# Minibinder design against a DUF3489 domain-containing protein

The site on the DUF3489 domain-containing protein of Agarilytica rhodophyticola poses a problem of mixed chemistry. Its largely helical surface sets small side chains among long basic ones, with a tryptophan, a histidine and an aspartate nearby. Covering such a surface displaces water from polar groups, which then need new partners.

Target sequence: MIKLTNTQTTILSNAAQRETGSIYPLPNTINKGIESRVISSLIKKQFIDEKNGDYTINANGFKAIGLAPREKSKTSKNDIILQLVSAKEGATLEALCEATSWQKHSVRGAISTLKTKGHKIVSSKDKDGSRTYTLKKDPTPSISSGH

Starting design, a 64-residue minibinder: SMSPEERREAELQRIWLMFQRRYIREIAREYGLSEAQVFNDKYYLEQAFARVEAMMAEEVRRRQ

Predicted complex (target, then binder):
Amino acid sequence: MIKLTNTQTTILSNAAQRETGSIYPLPNTINKGIESRVISSLIKKQFIDEKNGDYTINANGFKAIGLAPREKSKTSKNDIILQLVSAKEGATLEALCEATSWQKHSVRGAISTLKTKGHKIVSSKDKDGSRTYTLKKDPTPSISSGH
Amino acid sequence: SMSPEERREAELQRIWLMFQRRYIREIAREYGLSEAQVFNDKYYLEQAFARVEAMMAEEVRRRQ
Repeated sequence: MIKLTNTQTTILSNAAQRETGSIYPLPNTINKGIESRVISSLIKKQFIDEKNGDYTINANGFKAIGLAPREKSKTSKNDIILQLVSAKEGATLEALCEATSWQKHSVRGAISTLKTKGHKIVSSKDKDGSRTYTLKKDPTPSISSGH
Repeated sequence: SMSPEERREAELQRIWLMFQRRYIREIAREYGLSEAQVFNDKYYLEQAFARVEAMMAEEVRRRQ
């Protein structure tokens, strides 16, 4: 049986319940002064994976708390938006609101943020005043035909 | 020349982005990260969005 501290068990159990598998937010009992030591211990024991500054529970972590490893859970709201606008026809603002359960201003704000992060999201206005959003893929590096 | 409804939605979008900046700053302080690190990380940015959504629900109700 793998031995865990109470703190490690709490962190892994909370991560296991999250759709993302993320260890964040950490329990309120962990302050910034001890955070790095706790994270390093979980990495050293191979209970979490690090990628791009994110830490997520892995199969060993699930096993350590007595759970079977799980498939990835639901996609985030930002991923829902990106999936819908990447379709060949794109997505209307109304479709994005329905899929996210967000109001128009929230979807528009999120799209603005995604554009700032570098996603090439463009829009066109239909005759009802509604907007359809489309994601443009990055050009391939092999060919340029622009002037 | 936006309609009155378009102006209201643009104002709410501006408020949404203002709250996003505030919560990005708060999350950066809580985790000892820069605001840029929070903004560019999927997990931390999603936390900011969740806080903004809770605040915007209250803000929209107050404006009715």

All structures and outcomes here come from computation, and none has been measured. In the starting model, the binder's first helix lies along target residues H105 to T113, its second meets T113, T116 and K117, and its third reaches W102 and the stretch from S76 to D79. Every change is made in the binder, and each variant is built on the best design so far and compared with it.

1. Variant E30D/K42R is predicted to be unfavorable for binding. Binder E30, in the first helix, has no steady contact with the target, while K42, in the third, forms a salt bridge with target D79. Both changes preserve charge, yet the variant cannot be placed reliably. Arginine's broader tip may suit the bridge less well, but its effect is not separated from that of E30D.

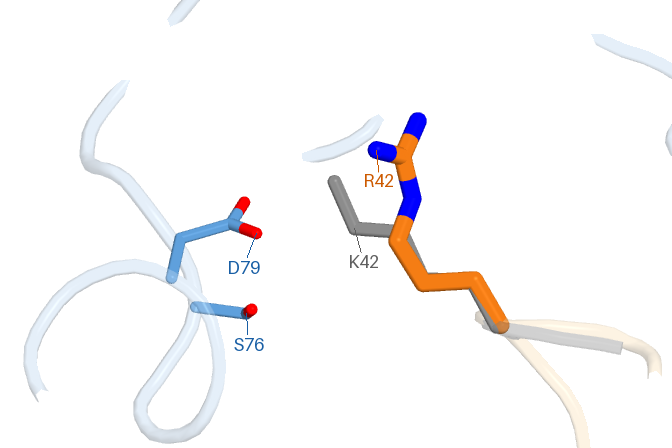
K42R near target S76 and D79, overlaid on the earlier pose, with the old side chain gray, the new one orange and target residues blue. The close-ups each come from a single predicted structure, whose polar contacts are dashed; the description keeps to bonds found in a majority of the models.

2. The binder bearing Q13N/L17R is expected to hold the target less well than the best design so far. In the binder's first helix, Q13 rests against target R108 and L17 covers target G109. No dependable arrangement emerges after the changes. Asparagine shortens the reach, and arginine brings positive charge close to target R108, so either could be responsible.

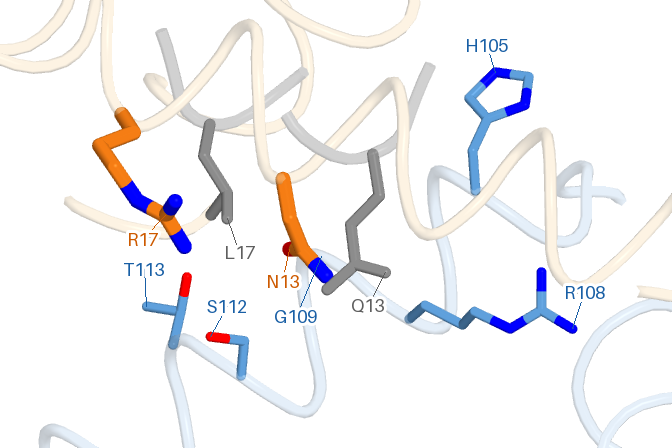
Q13N/L17R overlaid on the earlier pose, with target H105, R108, G109, S112 and T113.

3. Against the best design so far, the D41M variant loses heavily on predicted affinity. Binder D41 sits in a loop and only grazes target N52, D54 and K117, and with methionine the binder's placement is uncertain. Such faint contacts do not explain the loss. Aspartate often stabilizes turns and helix starts, so its role may lie within the binder.

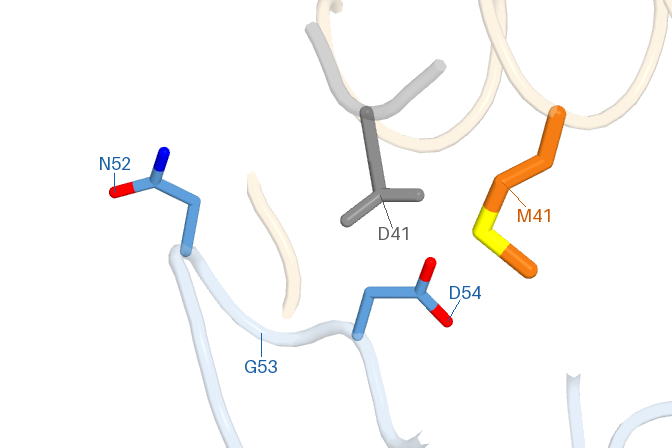
D41M set on the earlier pose, beside target N52, G53 and D54.

4. With L17F installed, the design is predicted to be a roughly equivalent binder. Phenylalanine covers target G109, as leucine does, and extends to S112. The binder shifts, bringing its W16 and M56 against target H105 and its Y31 against target L67, while W16 leaves target A110. The added contacts bring no clear advantage, and leucine stays.

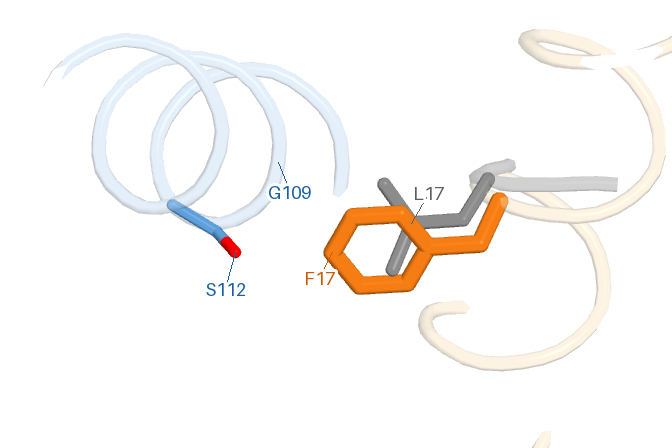
L17F with target G109 and S112, the old binder overlaid on the new pose.

5. Variant E53L is computed to be strongly unfavorable for binding. Binder E53, in the third helix, lies against target W102 and hydrogen-bonds to target S106. The leucine variant finds no convincing position on the target. Leucine could in principle cover a tryptophan but cannot accept a hydrogen bond, which suggests that the polar end of glutamate matters.

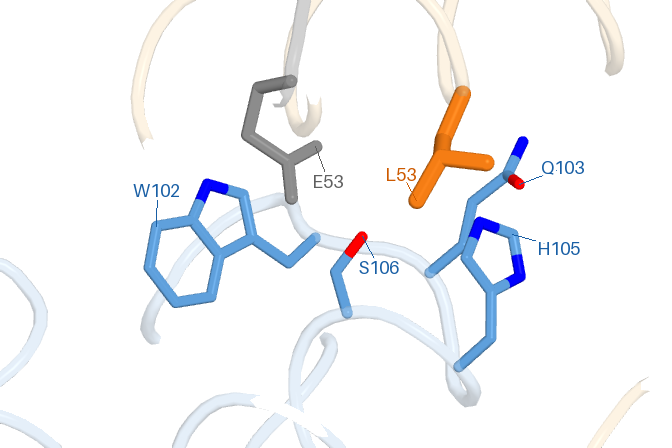
E53L overlaid on the earlier pose, with target W102, Q103, H105 and S106.

6. The binder bearing A28Y/F39G is predicted to stick far less well than the best design so far. Binder A28, in the first helix, makes no lasting contact. F39, in the second, lies across target T113, T116 and K117 and has a backbone hydrogen bond to K117. The variant has no trustworthy docking. Glycine removes the ring and can loosen a helix, a likely cause, though A28Y may contribute.

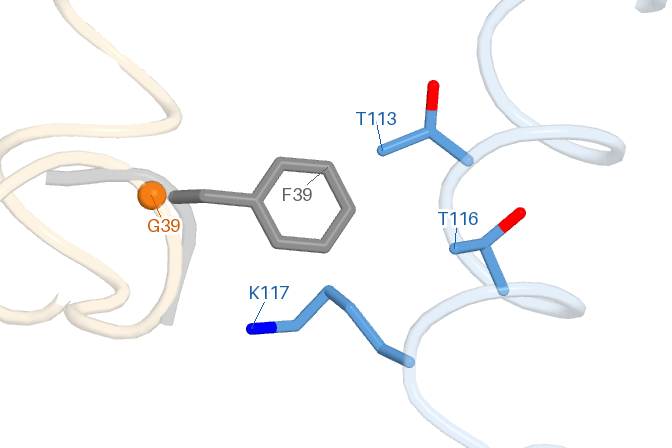
F39G set on the earlier pose, beside target T113, T116 and K117.

7. Against the best design so far, the E30L/D41V variant falls far behind on modelled affinity. Two acidic binder residues with little or no target contact become hydrophobic, and the complex is no longer well defined. The result echoes D41M and fits a need for the loop aspartate, although E30L could share the blame.

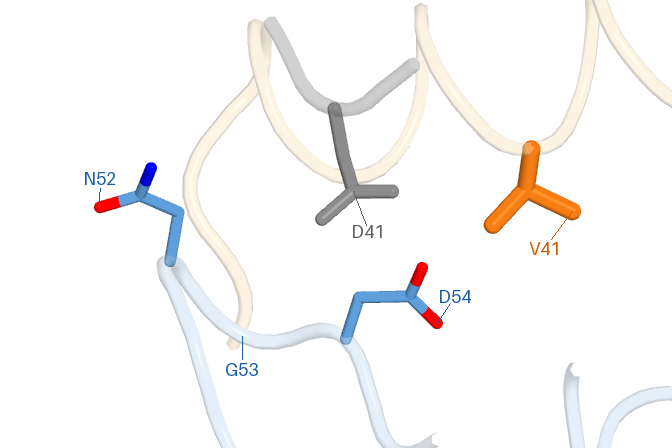
D41V overlaid on the earlier pose, with target N52, G53 and D54.

8. With E9Q/W16S installed, the design is expected to be an inferior binder. In the binder's first helix, E9 forms a salt bridge with target R108 and a hydrogen bond to the backbone of target H105. Binder W16 covers target S106, G109 and A110 and hydrogen-bonds to S106. The new contacts cannot be assigned with confidence. Glutamine lacks the charge and serine lacks the broad ring, and both losses plausibly hurt.

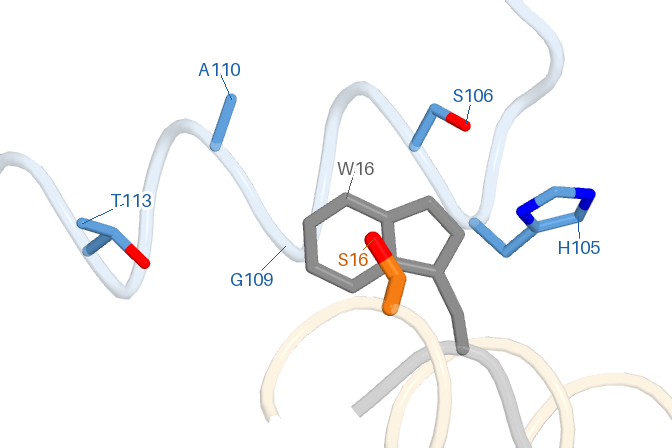
W16S with target H105, S106, G109, A110 and T113.

9. Variant Q13E/V60I is predicted to be favorable for binding. Binder E13 leans on target R108 just as glutamine does. In the third helix, I60 settles against target H105, whereas valine only brushes Q103 and H105. An acid near arginine may help even without a salt bridge, as may isoleucine's extra carbon, but neither is tested alone. Both changes are carried forward.

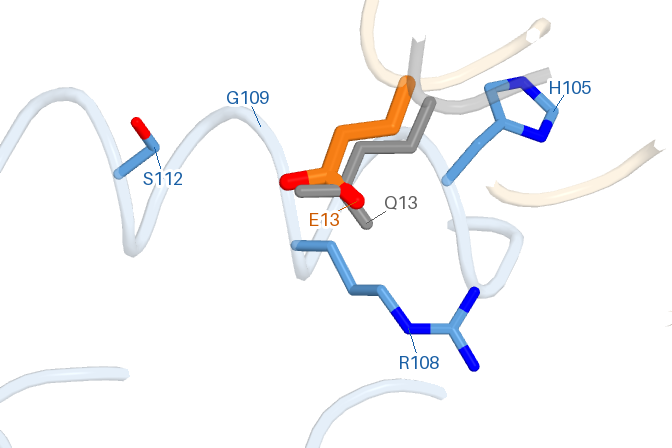
Q13E with target H105, R108, G109 and S112.

10. The binder bearing E9R/E13M is modelled as holding the target far more weakly than the best design so far. Both binder glutamates contact target R108, and E9 also bonds to the backbone of target H105. The variant has no reliable placement. Removing both acids and adding an arginine probably turns local attraction into repulsion.

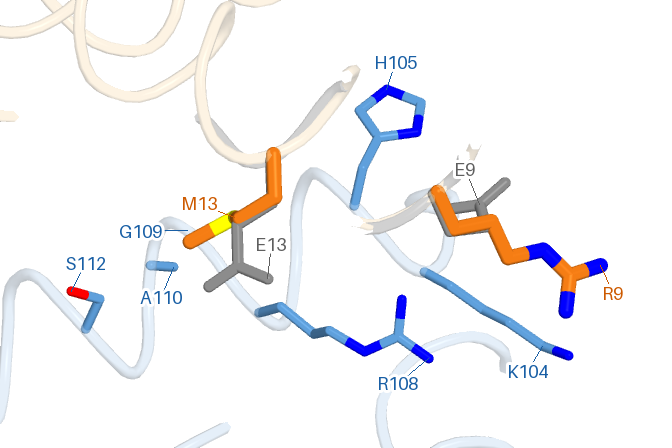
E9R/E13M overlaid on the earlier pose, with target K104, H105, R108, G109, A110 and S112.

11. Against the best design so far, the Q20V/F39M variant wins on predicted affinity. In the binder's first helix, V20 gives up glutamine's hydrogen bond to target T113 and hardly reaches that residue. Binder M39 keeps the contacts with target T113, T116 and K117, including the backbone bond. As the binder shifts, its E9 gains a hydrogen bond to target H105 and its Y31 meets target G66, while the salt bridges from binder E6 and E9 to target K125 and R108 break. These trades do not clearly explain the gain, though flexible methionine may seat more easily. Both changes are kept.

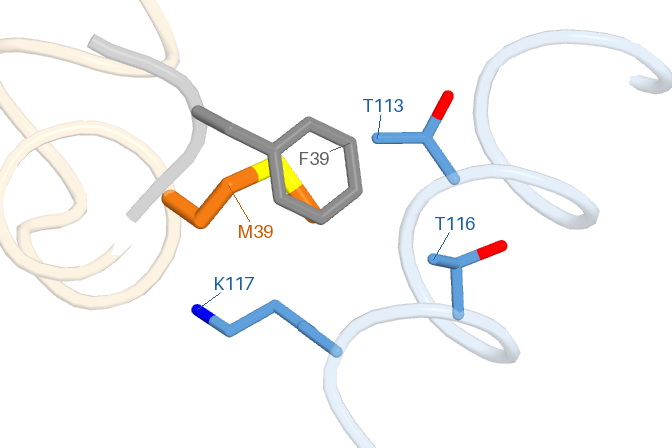
F39M with target T113, T116 and K117.

12. With E13Q/L17V installed, the design is predicted to be a poorer binder. Binder residue 13 still touches target H105 and R108, residue 17 still covers target G109, and binder E46 adds a contact with target K77. The contacts alone do not account for the decline. The missing charge or the shorter, helix-disfavoring valine may be the cause.

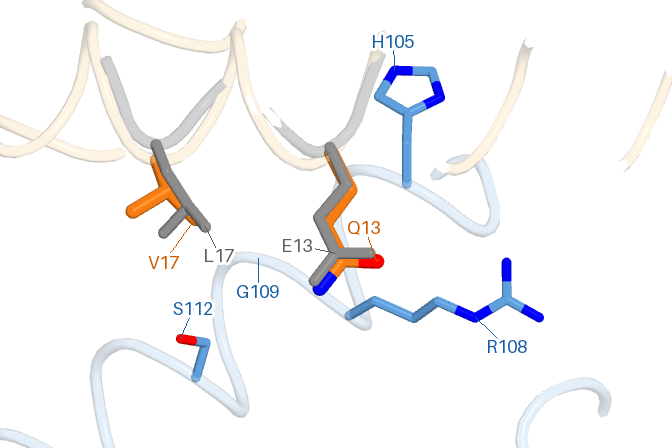
E13Q/L17V with target H105, R108, G109 and S112, the old binder overlaid on the new pose.

13. Variant E46S/E53V is computed to be highly unfavorable for binding. In the binder's third helix, E46 rests on target S76, and E53 engages target W102 and S106. Where the variant sits is unclear. As with E53L, a nonpolar side chain cannot bond to target S106, which may be reason enough, though shortening residue 46 could add to the loss.

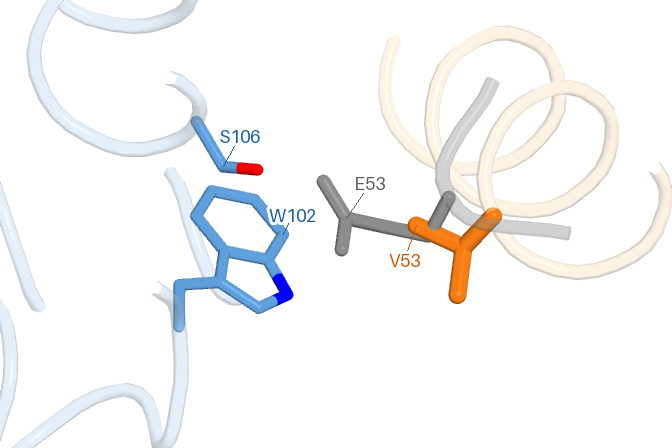
E53V set on the earlier pose, beside target W102 and S106.

14. The binder bearing E13R/Y44F is expected to stick much less well than the best design so far. Binder E13 lies against target H105 and R108, and Y44, in the third helix, against target A68. The variant yields no credible complex. Repulsion between the new arginine and target R108 is a reasonable inference, but the lost tyrosine hydroxyl cannot be ruled out.

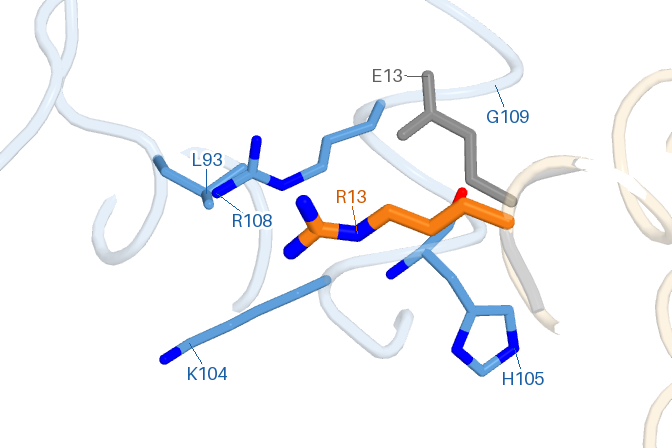
E13R overlaid on the earlier pose, with target L93, K104, H105, R108 and G109.

15. Against the best design so far, the M39F/K42Q variant loses by a wide margin on computed affinity. Binder F39 covers target T113, T116 and K117 but lacks the backbone bond. Q42 trades the salt bridge for hydrogen bonds to target S76 and D79 and contact with N78. Elsewhere, binder E46 meets target K77, E9 loses a hydrogen bond to target H105, and Y31 leaves target G66. Neutral bonds may be a poor substitute for the charge pair, although the return to phenylalanine could also be costly.

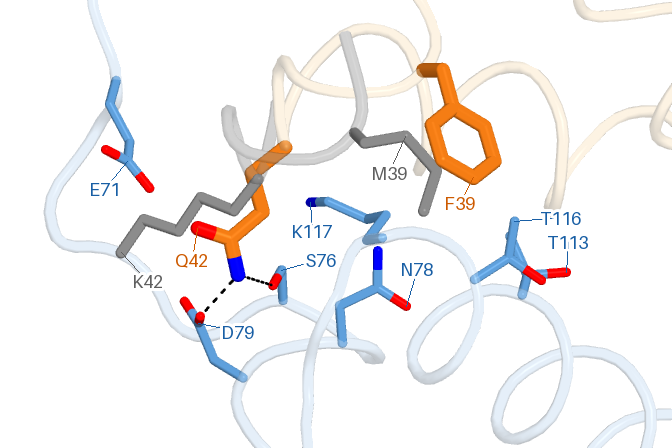
M39F/K42Q with target E71, S76, N78, D79, T113, T116 and K117.

16. With F49Y installed, the design is predicted to be a far superior binder. The ring, in the binder's third helix, stays against target N78, W102 and A110, leaves T113, and gains a hydrogen bond to N78. Binder E9 exchanges a hydrogen bond to target H105 for its salt bridge with R108, and binder W16 gains contact with H105. The added hydroxyl probably satisfies a polar group at the edge of the patch the ring already covers. The change is carried forward.

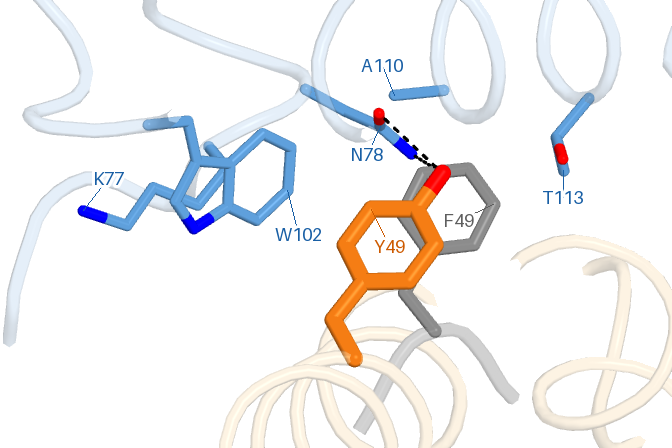
F49Y with target K77, N78, W102, A110 and T113.

17. Variant L17H is predicted to be unfavorable for binding. Binder L17 now covers target G109 and S112, whereas histidine reaches only G109. Binder M39 also loses its packing against target T116 and K117, and Y49 its hydrogen bond to target N78. Since phenylalanine is tolerated here in an earlier design, polarity seems a likelier problem than ring size. Leucine is retained.

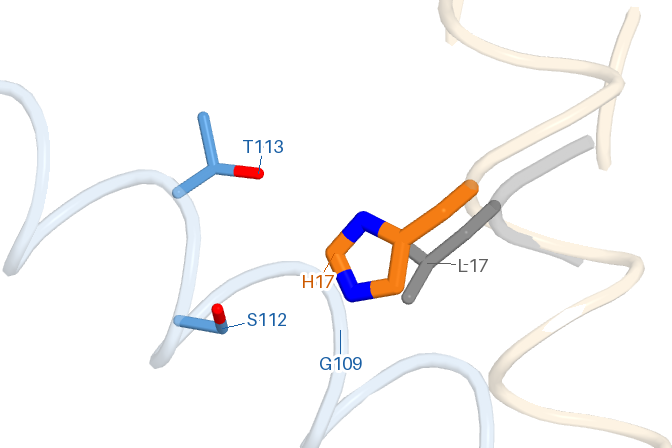
L17H with target G109, S112 and T113.

The best design overall is variant 16, which carries Q13E/Q20V/F39M/F49Y/V60I and is predicted to bind far better than the start, with a confidently modelled interface.

Final sequence: SMSPEERREAELERIWLMFVRRYIREIAREYGLSEAQVMNDKYYLEQAYARVEAMMAEEIRRRQ

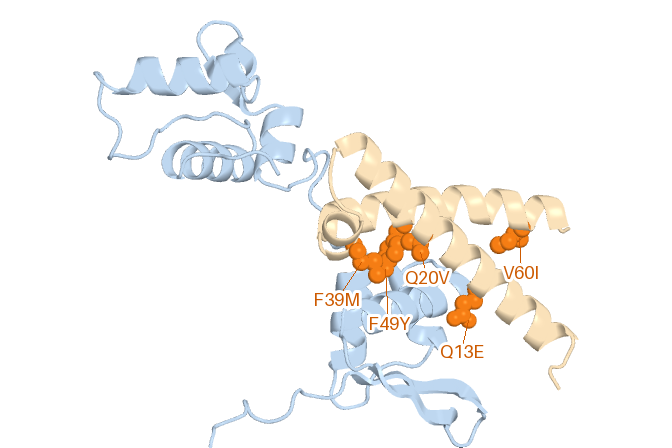
The whole final complex, with the target pale blue, the binder pale orange and the side chains that differ from the start as orange spheres.

The predictions favor a binder whose first helix offers acids at positions 9 and 13 toward target R108, with hydrophobic cover for the small residues around target G109. Tryptophan supplies that cover at 16, and leucine or phenylalanine at 17. Along target T113, T116 and K117, they favor a sizeable nonpolar side chain at binder position 39, where methionine does best in combination with V20. Isoleucine at 60 likewise shares its gain with E13.

In the third helix, the predictions favor side chains that give the target's polar groups a partner. The clearest case is binder Y49, which covers target W102 and A110 while bonding to N78. Binder E53 pairs with target S106, and binder K42 with target D79. The loop aspartate at binder position 41 appears worth keeping despite its faint contacts.

Single changes argue against histidine at binder position 17, methionine at 41 and leucine at 53. Paired changes argue, less certainly, against arginine near target R108, against shrinking binder residues 16 or 39, and against replacing the lysine at 42.